Residue changes in a minibinder against a DUF3846 domain-containing protein

The target is a DUF3846 domain-containing protein from Eubacteriales.

Target sequence: MKVLIVEPGYSPYEADIENTPTALTAILESEQYTAAFPFDNTVIAAVYGGDAEKPYNRTLGSIGLVQGRFIVCGSRRGRFVGLTREQAQRYSRRLHFPEKFEERDGRLYSLPCDPKIKPKDERLGDPGRFSFFER

Starting binder sequence: QAKVELTEKEAKKVVKVIKKKDPDFKGLGPIDPEKLGLTKKDIDSLPPEVKKLVKKALKAKQNLHMTMNKDGKLVLKPRPKPVDNQ

Folding the sequences together gives this model.
């Protein structure tokens, strides 16, 4: 399925990934994942691990702070589905600017910052990358 | 340590009870049992270990999270309620 991969400090990138619990946990680098709908609709999901030890990533509506890599995908009838071309473009634009986080007086603040662009050879969804250099 | 791994039947039951109070719940994500307004009848209809977890979460004013592990099993966990961001 086509998704957006969103990493701390980076603009989102598109990837084609397997829609399985094993693949999703591996991508998220987490033993588990959950999902919510932070974009004021029930059509576009954010899928995330909820690991508190990872770098701050984005502030997303109903979720609040998301730490570490997360996935943006479609949702239909309780199942994750691939993004359409238009959805991938829309949410790439919405999430284009990462956030820089600062803690002041026990409160967490964030501002948009200039994005890094993930190099193509470092993007997830390249199935040969991990097995090619294994050994 | 009070997490509950759910069978498929248990997960369907829990999701059904939650959807009666929150139709937008999709089977994963945060559950605020205090805001749902679960009745005693609702809580008593839950699987025994889930019932215990819901009662503990209500007492501790915590959320529950429905998560998926790498083996494809649904796991219900207590979580603190979100802190306010600015």

None of these binders has been made or tested, so every structure and binding effect below is a computed prediction.

The first mutant has isoleucine in place of Gly72, a third-strand binder residue that only grazes the target's Pro21. Its predicted binding is far weaker than that of the parent sequence, which is kept. No reliable pose emerges, perhaps because this spot needs glycine's small size or backbone flexibility.

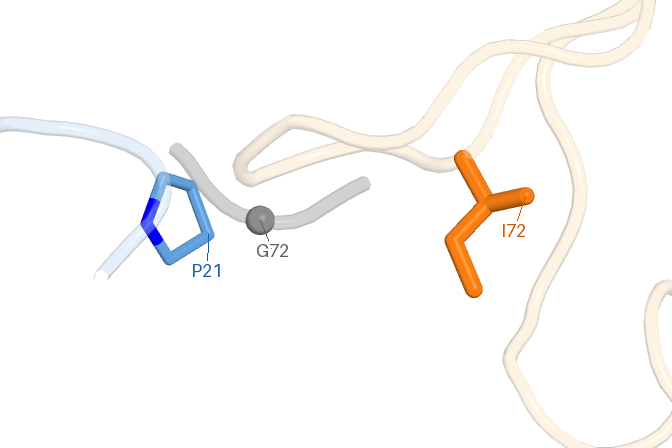
Isoleucine (orange) in place of Gly72 (gray), laid onto the parent's pose, with target Pro21 in blue. These views use one predicted model apiece and draw its polar contacts as dashes; the text follows the consensus of the predictions, so the two can differ.

Next comes glutamine in place of Leu28, a loop residue resting against the target's Tyr33, Ala35 and Phe80. The change is predicted to weaken binding greatly. The binder cannot be placed with confidence, and a polar amide probably suits this hydrophobic patch poorly.

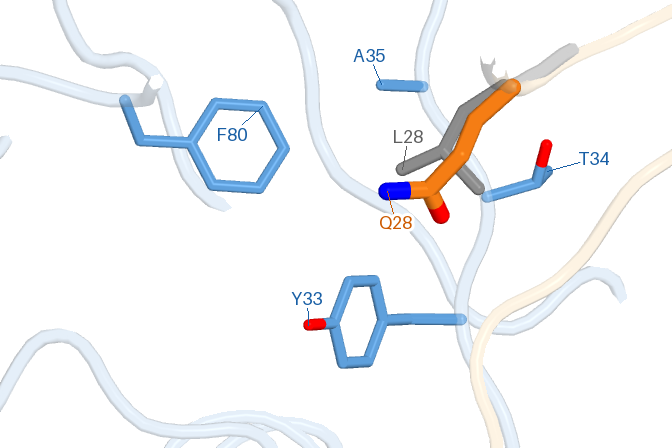
Glutamine in place of Leu28, laid onto the parent's pose, with target Tyr33, Thr34, Ala35 and Phe80.

On the binder's second strand, Met66 hydrogen-bonds through its backbone to target Thr34. Should the binder carry valine in place of Met66, its affinity is expected to rise, and this becomes the parent sequence. The bond persists, while binder Leu28 loses touch with target Ala35. The contacts don't explain the gain, though valine's preference for strands might.

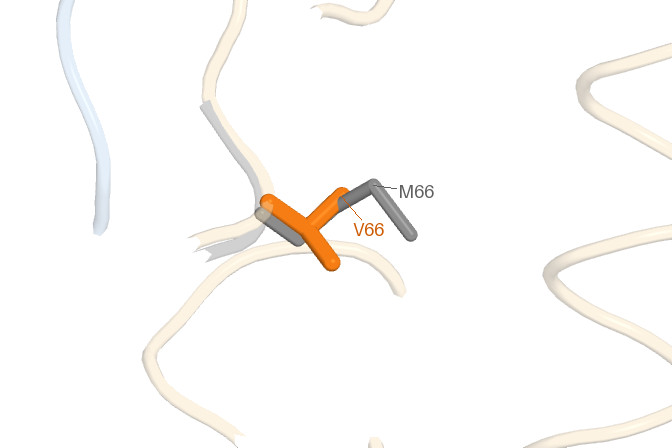
Valine in place of Met66, with no target residue near enough to draw.

Isoleucine in place of Thr67 alters the neighboring residue, which hydrogen-bonds to target Gln32 and lies against it and Thr34. This mutant's modelled binding is weaker than the parent's. Isoleucine keeps only the Gln32 packing, which may account for the drop. Elsewhere, binder Leu28 regains target Ala35, and binder Lys70 trades its backbone bond to target Thr22 for one with Glu31.

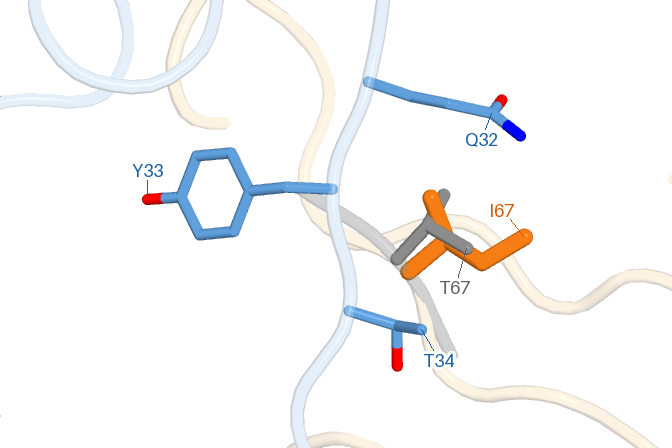
Isoleucine in place of Thr67, with target Gln32, Tyr33 and Thr34.

Further along that strand, Asn69 only brushes the target's Pro21, Thr25, Glu31 and Gln32. What valine in place of Asn69 does to predicted binding is weaken it. Valine makes the same faint contacts, so they offer no explanation.

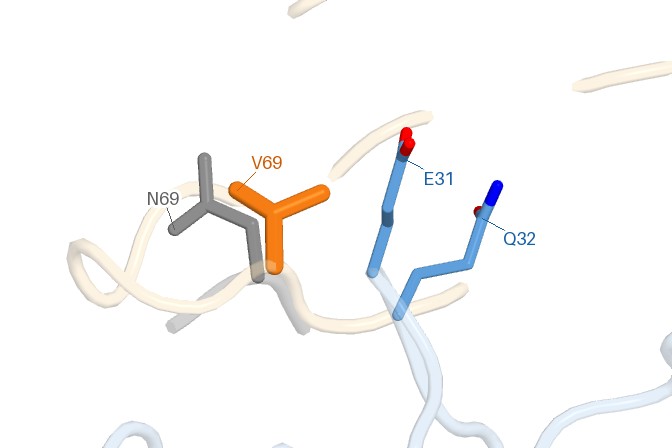
Valine in place of Asn69, near target Glu31 and Gln32.

In the current parent sequence, Leu28 contacts the target's Tyr33 and Phe80. With phenylalanine in place of Leu28, computed affinity falls sharply. There is no dependable pose. Since glutamine also fails, the site seems to need leucine's size and shape as well as its hydrophobicity.

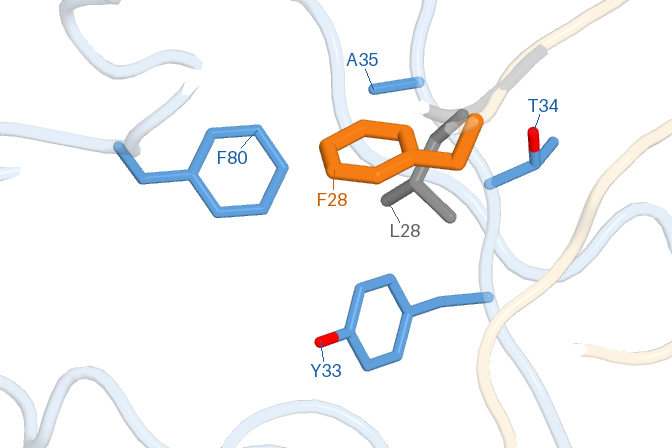
Phenylalanine in place of Leu28, with target Tyr33, Thr34, Ala35 and Phe80.

Isoleucine in place of Pro30 changes a first-strand residue that just reaches target Ala35. This mutant is predicted to bind more weakly than the parent. Isoleucine skims target Tyr48 instead, and binder His65 gains contact with target Thr34. Proline's rigidity may be worth more than either contact.

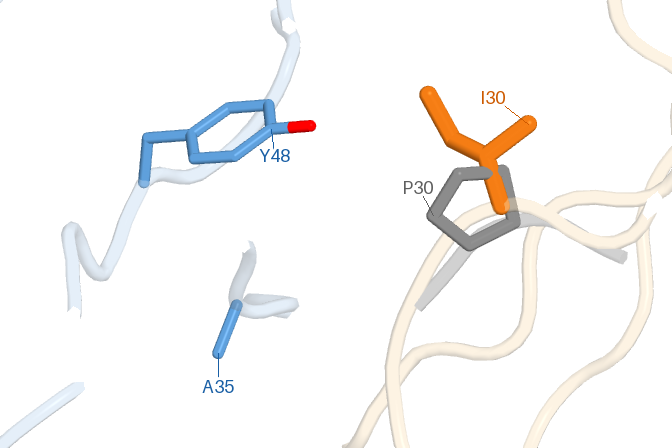
Isoleucine in place of Pro30, with target Ala35 and Tyr48.

The binder's loop residue Lys26 leans on target Phe37. Glutamine in place of Lys26 strengthens predicted binding and joins Val66 in the parent sequence. Glutamine keeps that contact and adds a hydrogen bond to the backbone of target Gly78, which plausibly anchors the loop.

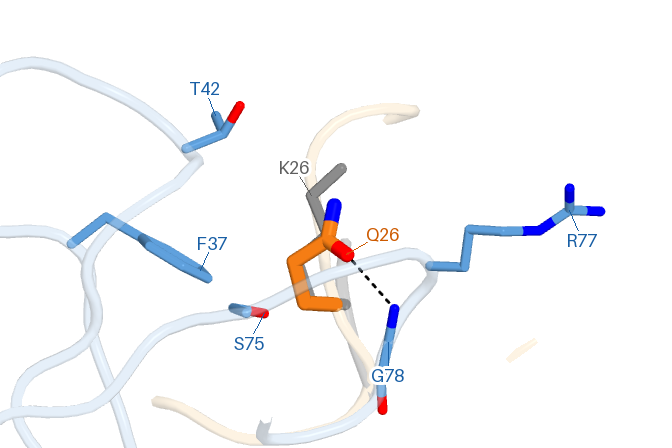
Glutamine in place of Lys26, with target Phe37, Thr42, Ser75, Arg77 and Gly78.

Tyrosine in place of Thr67 revisits the residue that bonds to target Gln32 and touches it and Thr34. Should the binder carry it, affinity is expected to hold about steady, so threonine stays. Tyrosine loses the hydrogen bond but spreads over target Gln32, Tyr33 and Thr34, while binder Lys77 picks up a bond to Gln32. These shifts may roughly cancel.

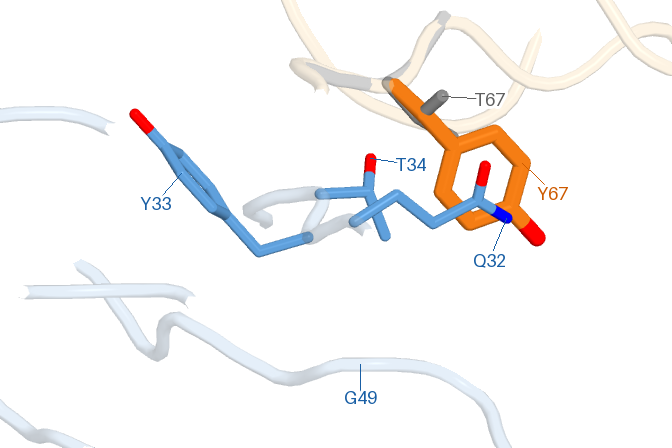
Tyrosine in place of Thr67, with target Gln32, Tyr33, Thr34 and Gly49.

Now take isoleucine in place of Val66, whose backbone bonds to target Thr34. The mutant's computed binding is weaker than the parent's, although the bond survives. Isoleucine also favors strands, so that preference alone cannot explain valine's advantage. With methionine also behind valine, a compact side chain may simply fit better.

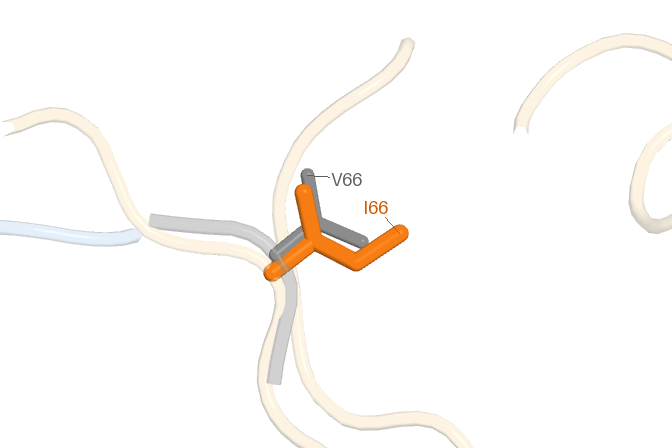
Isoleucine in place of Val66, with no target residue close enough to show.

Met68, on the binder's second strand, nestles against target Pro21 and Tyr33 and pairs backbone to backbone with Tyr33. Tyrosine in place of Met68 is predicted to weaken binding severely. No trustworthy pose results, and the rigid ring may not fit where flexible methionine does.

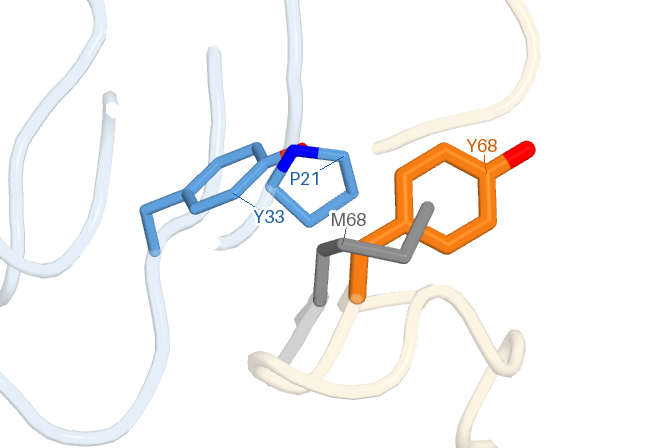
Tyrosine in place of Met68, with target Pro21 and Tyr33.

Alanine in place of Met68 shortens that same side chain lying against target Pro21 and Tyr33. With this change, modelled affinity falls steeply. Alanine retains both the backbone bond and the contact with Tyr33 but no longer reaches Pro21. Together with tyrosine, this suggests a space that must be filled, and with a suitable shape.

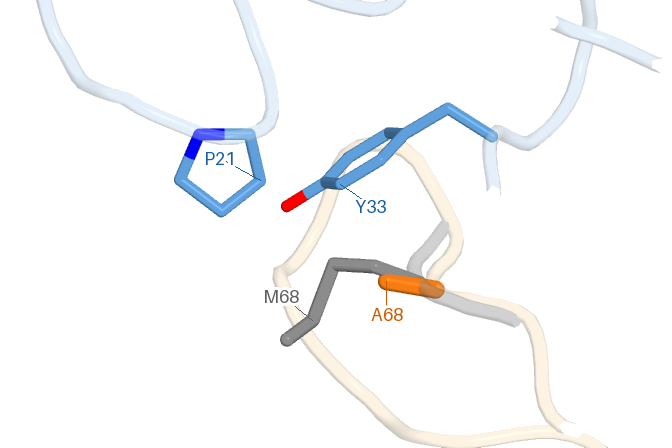
Alanine in place of Met68, beside target Pro21 and Tyr33.

Aspartate in place of Gly29 puts a charge on a first-strand residue whose backbone bonds to target Thr34. This mutant's predicted binding is much weaker than the parent's. Its pose is uncertain, but a side chain could crowd the close backbone approach, and burying a carboxylate would be costly.

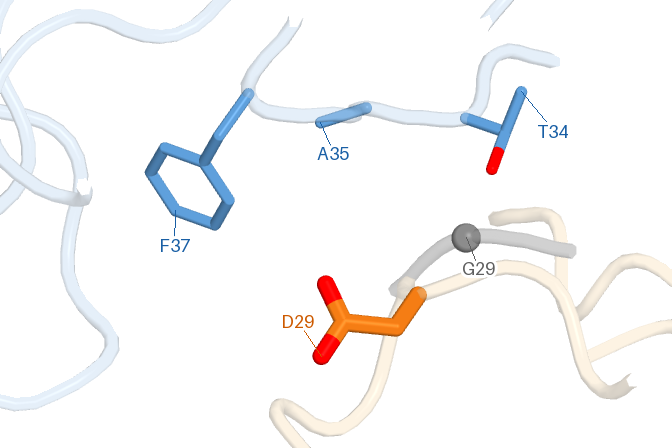
Aspartate in place of Gly29, with target Thr34, Ala35 and Phe37.

On the binder's third strand, Lys77 lies against target Gln32. What asparagine in place of Lys77 does to computed binding is strengthen it, and the change is carried forward. Asparagine hydrogen-bonds to Gln32, and binder Leu28 gains contact with target Thr34. A short amide probably holds such a bond with less loss of freedom than a long lysine would.

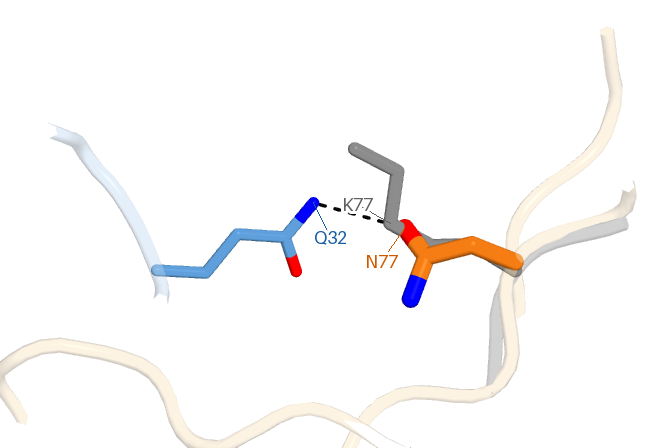
Asparagine in place of Lys77, with target Gln32.

The binder's loop residue Lys70 touches target Thr25 and bonds through its backbone to target Thr22. Should the binder carry phenylalanine in place of Lys70, its affinity is expected to fall. The bond remains, but the packing moves from Thr25 to Thr22. Flexible lysine may suit this polar stretch of helix better.

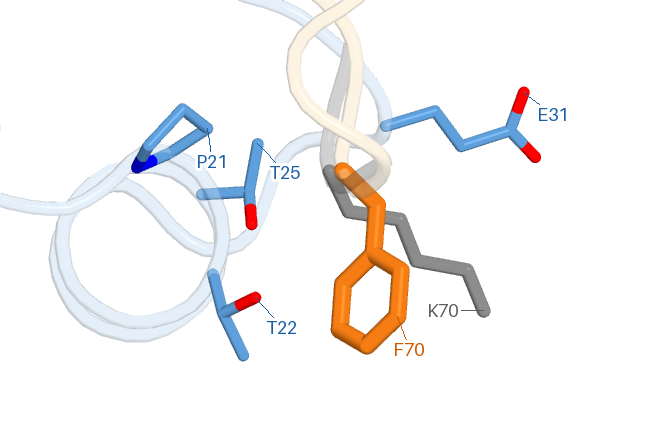
Phenylalanine in place of Lys70, with target Pro21, Thr22, Thr25 and Glu31.

Tryptophan in place of His65 enlarges a second-strand residue that has no consistent contact with the target. This mutant is predicted to bind more strongly and becomes the parent sequence. Tryptophan reaches target Thr34, Tyr48 and Gly50, and binder Arg79 gains a hydrogen bond to the Gly50 backbone. The larger ring likely covers surface that histidine leaves open.

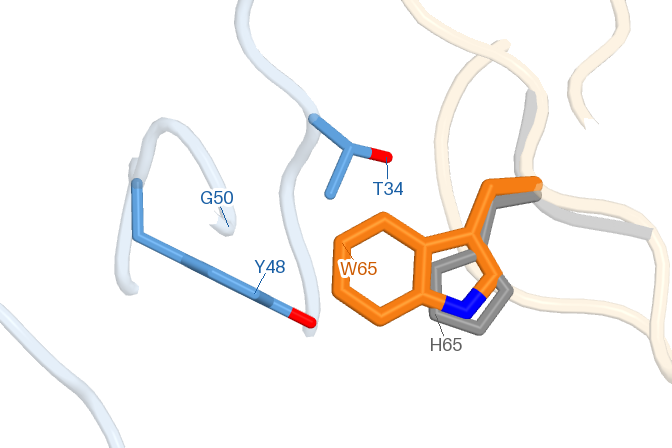
Tryptophan in place of His65, with target Thr34, Tyr48 and Gly50.

In this parent, Thr67 bonds to target Gln32 and touches it and Tyr33. Valine in place of Thr67 leaves predicted binding about as it is, so threonine is kept. Valine loses the bond and contacts target Gln32 and Thr34. Like tyrosine, and unlike isoleucine, it touches Thr34, which may offset the loss, though the three are compared with different parents.

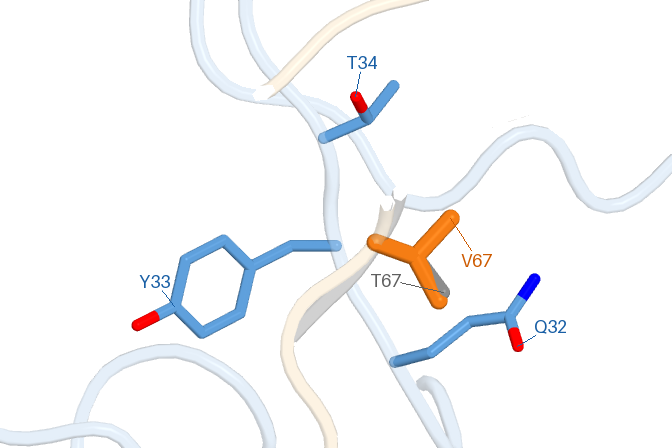
Valine in place of Thr67, with target Gln32, Tyr33 and Thr34.

The best design overall carries Gln26, Trp65, Val66 and Asn77. It has a confidently modelled interface and is predicted to bind far better than the starting binder.

Final sequence: QAKVELTEKEAKKVVKVIKKKDPDFQGLGPIDPEKLGLTKKDIDSLPPEVKKLVKKALKAKQNLWVTMNKDGKLVLNPRPKPVDNQ

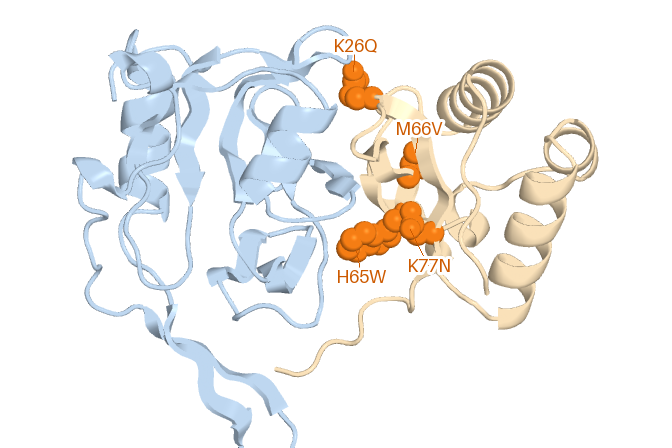
The whole final complex, with the target pale blue, the binder pale orange and the changed side chains as orange spheres.

The predictions favor a binder that grips the target's strand from Gln32 to Ala35, with backbone bonds from binder Gly29 and Val66 to Thr34 and from binder Met68 to Tyr33. Around these they favor closely fitted hydrophobic side chains: leucine at 28 against target Tyr33, Ala35 and Phe80, methionine at 68 against target Pro21 and Tyr33, and tryptophan at 65 over target Thr34, Tyr48 and Gly50. Neutral amides do well at 26 and 77, bonding to the target's Gly78 backbone and Gln32 respectively. Compact valine is preferred at 66, while 67 accepts threonine, valine or tyrosine about equally.

The changes to avoid most in the binder are a polar or aromatic residue at 28, a tiny or aromatic one at 68, aspartate at 29 and isoleucine at 72. Isoleucine at 30, 66 or 67, valine at 69 and phenylalanine at 70 carry smaller but clear predicted costs, so added hydrophobic bulk appears to help only where the target offers a matching surface.